Engineer: What is the target?

Analyst: An HNH nuclease domain-containing protein from Undibacterium, possibly just one domain of it. The site is mostly loops, with some strand and helix, and is rich in acidic residues.

Engineer: The target sequence is: MSGNDPDVCRKDQCGAWICRKYYGNRESQYGWEIDHIKPESEEGGDELSNLRPLQWENNARKQEGRLTCPVTASGKNNISSN

The starting antibody Fv is: VH: EVQLVESGGGLIQPGGSLRLSCAASGLKVRKYLMSWVRQAPGKGLEWVSVIVTEELIYYADSVKGRFTISRDNSKNTLYLQMNSLRAEDTAVYYCARGLFRPGSWGQGTLVTVSS VL: DIQMTQSPSSLSASVGDRVTITCQASQDIGNRLNWYQQKPGKAPKLLIYDASKLRTGVPSRFSGSGSGTDFTFTISSLQPEDIATYYCQQRLNFRVTFGQGTRLEIK

Here is the predicted structure of the unmutated complex.
Amino acid sequence: MSGNDPDVCRKDQCGAWICRKYYGNRESQYGWEIDHIKPESEEGGDELSNLRPLQWENNARKQEGRLTCPVTASGKNNISSN
Amino acid sequence: EVQLVESGGGLIQPGGSLRLSCAASGLKVRKYLMSWVRQAPGKGLEWVSVIVTEELIYYADSVKGRFTISRDNSKNTLYLQMNSLRAEDTAVYYCARGLFRPGSWGQGTLVTVSS
Amino acid sequence: DIQMTQSPSSLSASVGDRVTITCQASQDIGNRLNWYQQKPGKAPKLLIYDASKLRTGVPSRFSGSGSGTDFTFTISSLQPEDIATYYCQQRLNFRVTFGQGTRLEIK
Repeated sequence: MSGNDPDVCRKDQCGAWICRKYYGNRESQYGWEIDHIKPESEEGGDELSNLRPLQWENNARKQEGRLTCPVTASGKNNISSN
Repeated sequence: EVQLVESGGGLIQPGGSLRLSCAASGLKVRKYLMSWVRQAPGKGLEWVSVIVTEELIYYADSVKGRFTISRDNSKNTLYLQMNSLRAEDTAVYYCARGLFRPGSWGQGTLVTVSS
Repeated sequence: DIQMTQSPSSLSASVGDRVTITCQASQDIGNRLNWYQQKPGKAPKLLIYDASKLRTGVPSRFSGSGSGTDFTFTISSLQPEDIATYYCQQRLNFRVTFGQGTRLEIK
């Protein structure tokens, strides 16, 4: 078995595992948050098309809104790249 | 210009029901997270509910099972059905466009639950 | 749910003073923290989002800082129109929660 149960976990835009029950939990490797794609200064708001789920470290380590994707899946776990 | 106008508040006895409406203009309610936030007189803000999609809705624990958020996209209106009302539900109820970056708020509608 | 503890509950300051309000989250919320201003009888107004970013049109005397669990809101030079109650709010997840508020008065 190479991955997590797709009914409870999925991959974010960076390819990292996020699991439904760990929404908003920064203590889990599967924790995730909602990210705004466009910033408020570019008129980005809470429209559904402007929101994406991201693993919390991938969200925290964006550079000026740009994804750098330090966390990705490996088997059932996430791994961090330097 | 975005406007949100709440209505449906009033005085109700404990155990009663009210339906709040939030009529929107200048935006389509189906395209946004829409939320309700309340404030008891002289107290702080308390989030009540958010509708993300018709299949993804969240409630504060204090209202779960008693309140139902919904929207009618053809009328561009957000609703809050409040059942089994209690004295602690007494508050001004605001609707807001959004949750994480609320861009617009209504003026609020007062709900008073008293014998 | 994530609890937000705001300090102080109230404060009095003079026009021109630097005002500081703090907010502590019960868990790491990154920078997912908003600051609101609410004047009596009005809906809250978002001033600062993502801990430190000013909303368009908000005067530059308002600022925010912090990440993780400890956050600070500052008015660099208090003006008479800044009389209000100020709230922090975490928005890490859909179940957002507010601090209890800080009532600011001019003495």

Analyst: Every structure and outcome here is a model's prediction, not a measurement. Numbering is sequential along each chain. H: and L: mark the antibody's heavy and light chains; unprefixed residues are the target's.

Engineer: What does H:Y32K + L:D28N + L:T56S do?

Analyst: It is predicted to bind far worse, with no reliable pose. H:Tyr32 in CDR-H1 rests against Asp46 and Glu47, and L:Thr56 hydrogen-bonds to Glu40. Lysine suits the charge but may miss the ring's packing. The starting design remains the incumbent.

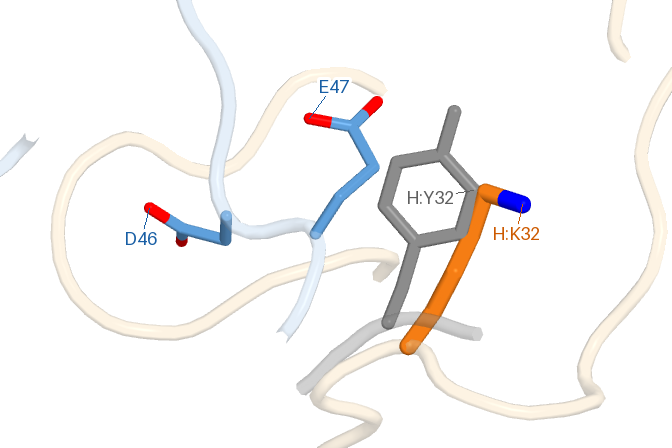
H:Y32K beside Asp46 and Glu47, with the old side chain gray, the new one orange and target residues blue. Dashes in these pictures mark polar contacts in a single prediction; the discussion ignores those that don't recur across predictions.

Engineer: And H:R101Y + L:N93L?

Analyst: The predicted effect is positive, making this the incumbent. In CDR-H3, H:Tyr101 gives up arginine's hydrogen bonds to the Lys38 and Gly44 backbones but keeps the His36 packing and backbone bond to Asp46. In CDR-L3, L:Leu93 touches Gly24 as well as Tyr23. Added nonpolar contact may outweigh the lost bonds, though neither mutation is isolated.

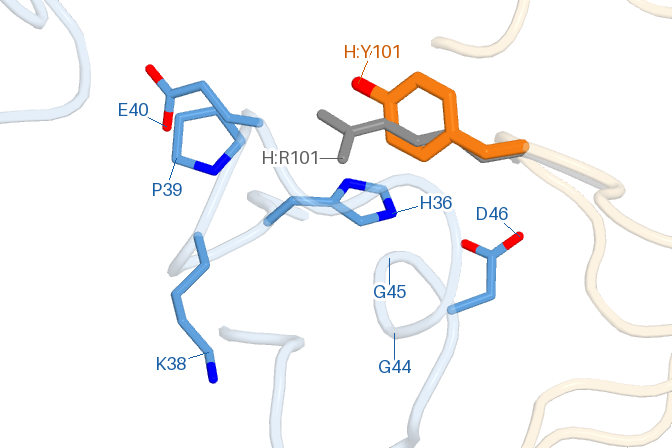
H:R101Y near His36, Lys38, Glu40, Gly44 and Asp46.

Engineer: What about H:Y32W + L:G30N + L:R95Q?

Analyst: This mutant is far superior by the score, and all three mutations carry forward. H:Trp32 covers Asp46 and Glu47, where the incumbent's tyrosine reaches only Glu47. In CDR-L1, L:Asn30 hydrogen-bonds to Arg26, which glycine only grazes, and meets Ala60. L:Gln95 gains a hydrogen bond to Tyr23. A broader ring and neutral amides may all contribute.

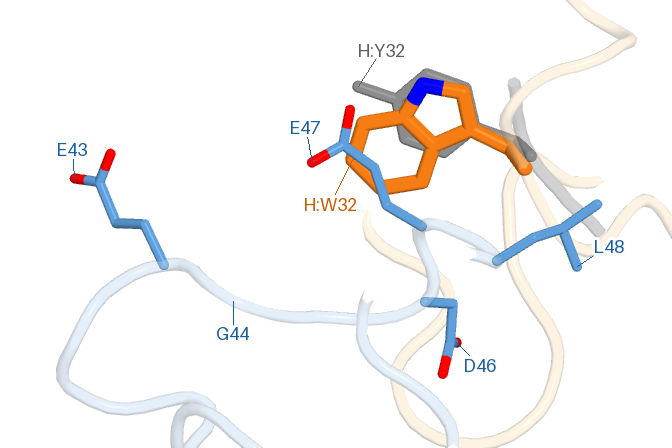
H:Y32W beside Asp46 and Glu47.

Engineer: How does L:D28I + L:Y49A + L:R55F fare?

Analyst: It is expected to be a much weaker binder. Alanine loses the framework tyrosine's contacts with Glu40 and Ser41, while L:Phe55 replaces a salt bridge to Glu40 with mere packing. Both changes plausibly leave that carboxylate less well paired.

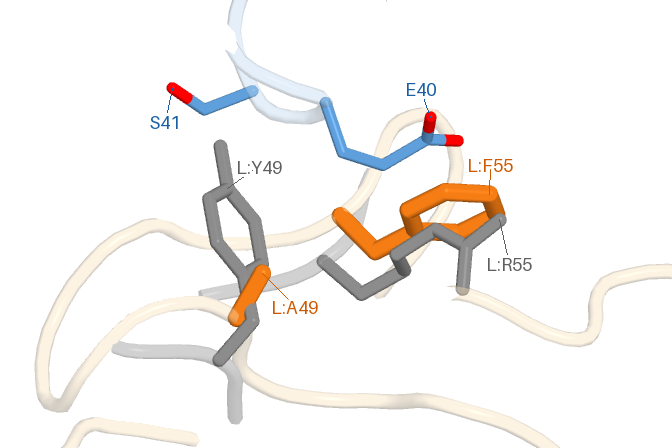
L:R55F and L:Y49A near Glu40 and Ser41.

Engineer: And H:L99R + H:Y101E?

Analyst: The predicted effect is strongly negative, and the complex cannot be modelled confidently. Both incumbent residues bond to Asp46 through their backbones. Glutamate would remove the ring on His36 and bring negative charge near Glu40 and Asp46, probably causing repulsion.

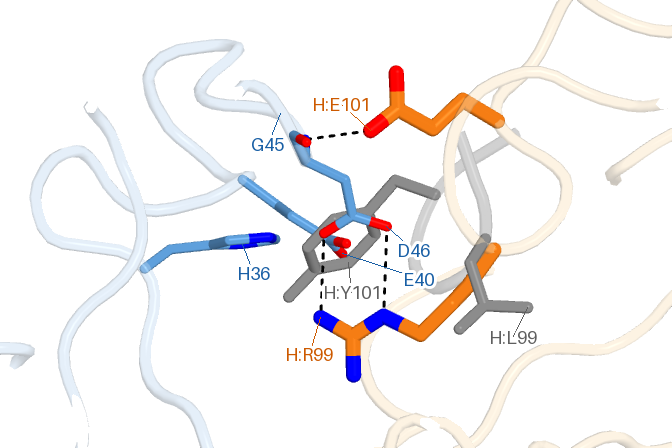
H:Y101E and H:L99R near His36, Glu40 and Asp46.

Engineer: What happens with H:L33E + H:G98A + L:L93N?

Analyst: It is far inferior by the score, with no dependable pose. H:Leu33 sits against Asp46, Leu48 and Leu51, a largely greasy patch that should suit a carboxylate poorly. Alanine might also crowd Asp46; L:Asn93 merely restores the starting residue.

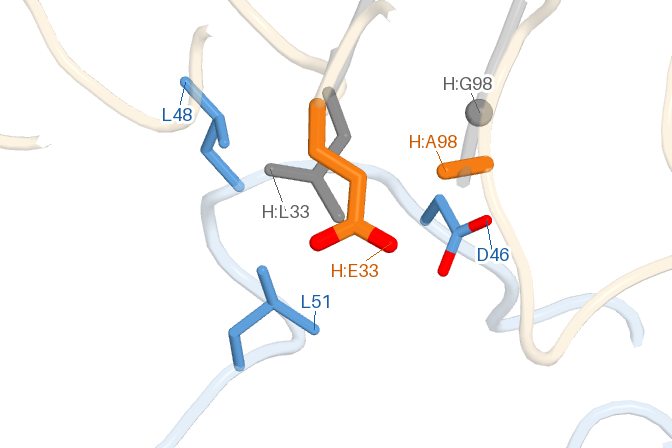
H:L33E and H:G98A near Asp46, Leu48 and Leu51, overlaid on the incumbent's pose.

Engineer: And H:L33Q + H:Y101R?

Analyst: Binding is predicted to be much worse, and the pose is uncertain. H:Arg101 forms good contacts in the starting design, so suspicion falls more on the polar glutamine facing the target's leucines.

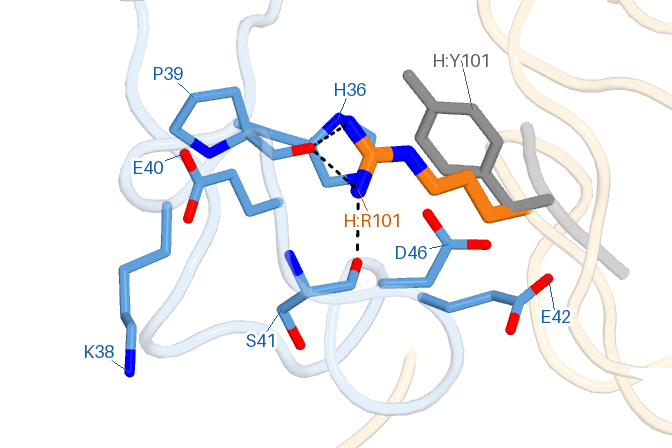
H:Y101R near His36, Glu40 and Asp46.

Engineer: What of H:R30Q + L:D28Q + L:L92F?

Analyst: Expect a much weaker binder. Both glutamines replace marginal contacts, and L:Phe92 adds Gly24 to leucine's contact with Glu33. Elsewhere, H:Tyr58 leaves Tyr23, L:Asn30 leaves Ala60, and L:Arg32 loses its bond to the Asn59 backbone. The bulkier ring may shift the fit.

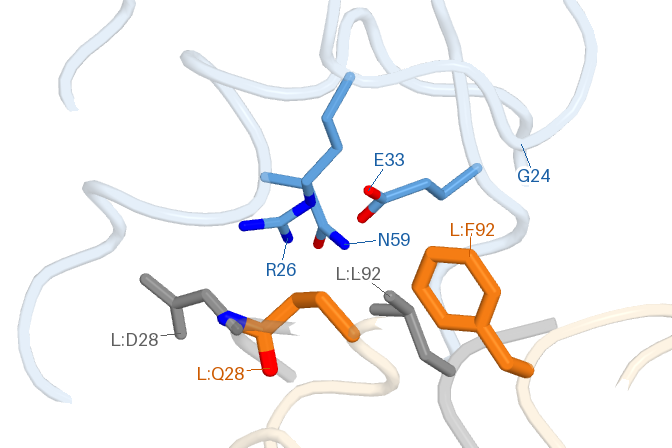
L:L92F and L:D28Q near Gly24, Arg26, Glu33 and Asn59.

Engineer: How about H:F100I + L:L92K?

Analyst: The predicted effect is strongly negative, leaving no trustworthy pose. H:Phe100 lies against Ile34, His36 and Asp46, and branched isoleucine may not fill that space. Lysine could in principle pair with Glu33, but its effect is not separable.

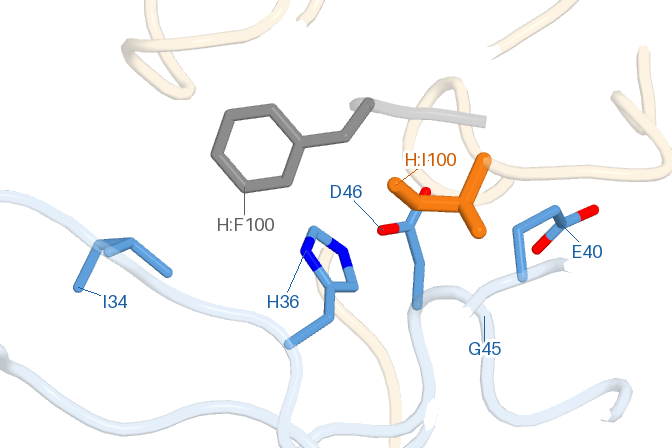
H:F100I near Ile34, His36 and Asp46, overlaid on the incumbent's pose.

Engineer: And H:L33Q + H:Y58L?

Analyst: By the score it is far inferior, without a settled pose. Glutamine again replaces the leucine facing Leu48 and Leu51, and CDR-H2 loses the ring that touches Tyr23. Either could weaken nonpolar packing.

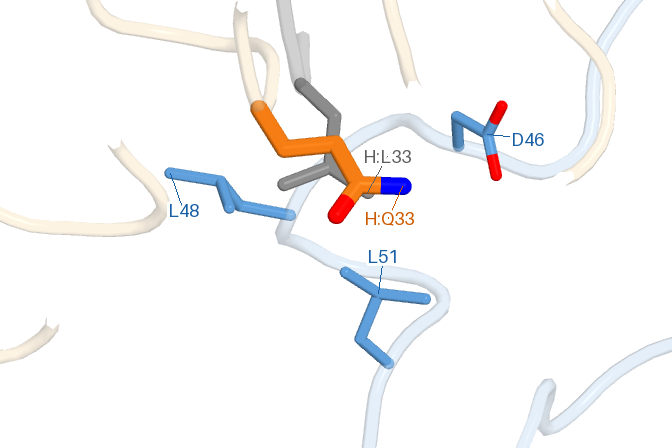
H:L33Q near Asp46, Leu48 and Leu51.

Engineer: What does H:L99R + L:Y49E give?

Analyst: A mutant predicted to bind far worse, with no clear placement. Glutamate would face Glu40 in place of a packing tyrosine. H:Arg99 now appears in two poor mutants, so it may fit badly despite nearby Asp46, though each also introduces an acid.

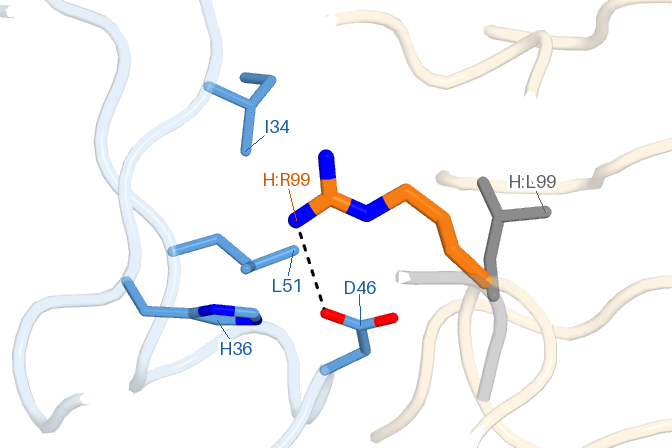
H:L99R near Ile34, His36, Asp46 and Leu51.

Engineer: And H:G98R + L:N30P + L:L93G?

Analyst: It is expected to be a far weaker binder, and its pose is unreliable. Proline cannot reproduce asparagine's bond to Arg26, glycine removes the side chain against Tyr23 and Gly24, and arginine may be too large for a glycine position.

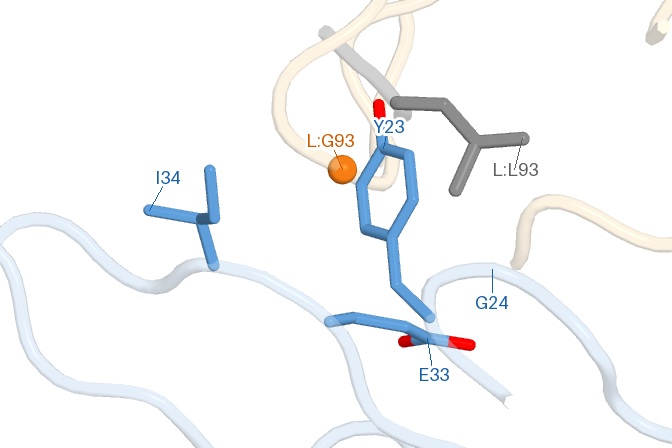
L:L93G near Tyr23 and Gly24.

Engineer: What about H:L33Q + H:E55R + H:Y101W?

Analyst: The predicted effect is strongly negative, again without a credible pose. H:Glu55 has no lasting contact, and tryptophan might crowd His36, but the recurring loss of H:Leu33 prevents judging either.

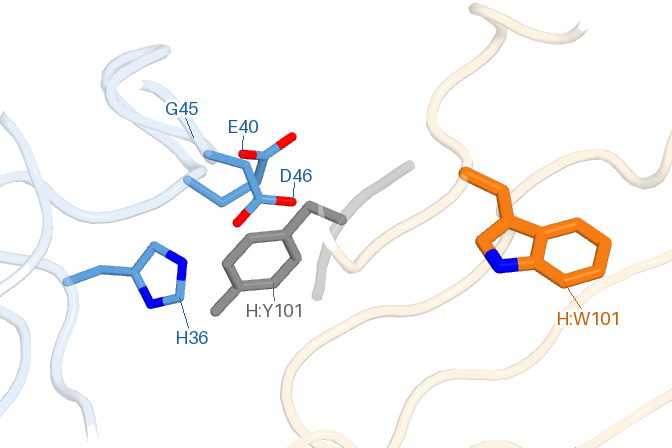
H:Y101W near His36, Glu40 and Asp46, overlaid on the incumbent's pose.

Engineer: And H:P102L + L:D28E + L:R91K?

Analyst: This is far inferior by the score. The replaced residues only brush the target, so their contacts explain little. Elsewhere, the bonds from L:Asn30 to Arg26 and L:Arg32 to the Asn59 backbone vanish, as does L:Lys53's salt bridge with Glu64, suggesting an indirect shift.

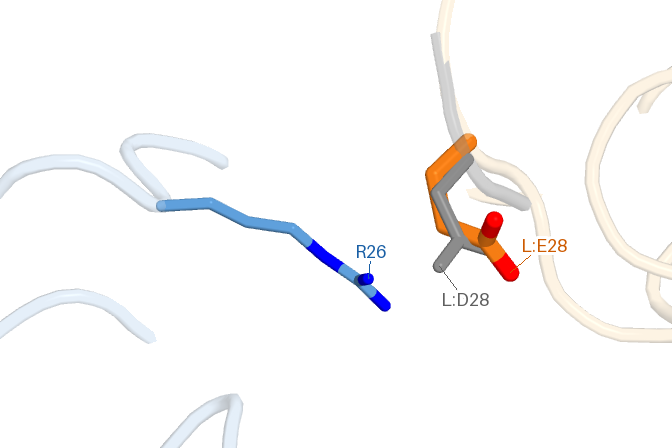
L:D28E beside Arg26.

Engineer: How does H:L99N + H:G103N + L:F94Y do?

Analyst: It is predicted to bind better and becomes the incumbent. H:Asn99 keeps the backbone bond to Asp46, and L:Tyr94 keeps phenylalanine's contacts with Tyr23 and Ile34. H:Asn103 adds a hydrogen bond to the Glu42 backbone, where glycine has no steady contact. That may explain the gain, although L:Gln95 loses its bond to Tyr23.

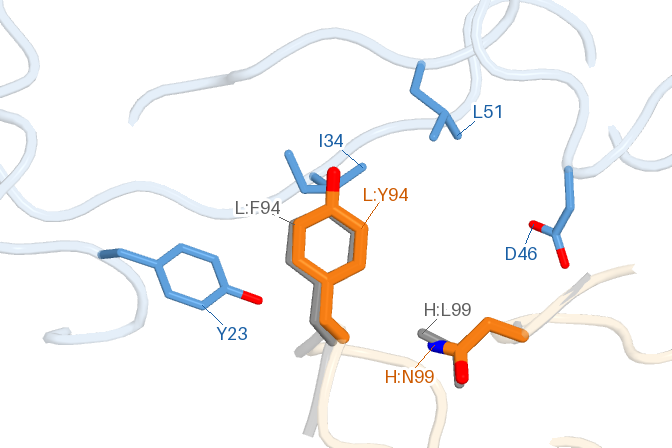
L:F94Y and H:L99N near Tyr23, Ile34, Asp46 and Leu51.

Engineer: Which design is best overall?

Analyst: That one, predicted to bind far better than the start, with a confident interface. It carries H:Y32W + H:L99N + H:R101Y + H:G103N + L:G30N + L:N93L + L:F94Y + L:R95Q.

Its sequence is: VH: EVQLVESGGGLIQPGGSLRLSCAASGLKVRKWLMSWVRQAPGKGLEWVSVIVTEELIYYADSVKGRFTISRDNSKNTLYLQMNSLRAEDTAVYYCARGNFYPNSWGQGTLVTVSS VL: DIQMTQSPSSLSASVGDRVTITCQASQDINNRLNWYQQKPGKAPKLLIYDASKLRTGVPSRFSGSGSGTDFTFTISSLQPEDIATYYCQQRLLYQVTFGQGTRLEIK

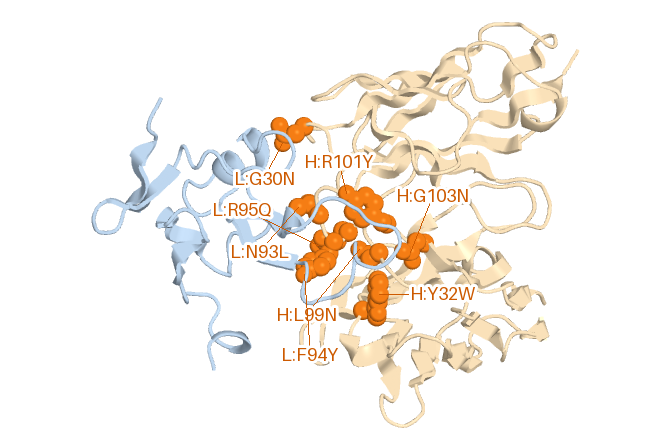
The final complex, with the target pale blue, the binder pale orange and side chains that differ from the start as orange spheres.

Engineer: What does this target want from a binder?

Analyst: The predictions favor backbone hydrogen bonds to Asp46 from H:Leu33 and H:Asn99 through H:Tyr101, surrounded by close packing. That means leucine at H:33 against Leu48 and Leu51, and rings at H:32 over Asp46 and Glu47, H:100 and H:101 on His36, L:49 on Glu40, and H:58 and L:94 on Tyr23, with L:Leu93 alongside. At the edges they favor amides at L:30 and H:103, with L:Arg32 bonding to Asn59 and L:Lys53 to Glu64.

They disfavor polar residues at H:33, acids facing Glu40, and removing the contacting rings. Adding positive charge just because the site is acidic finds no support. Since the mutations always come in groups, each single-position preference remains an inference.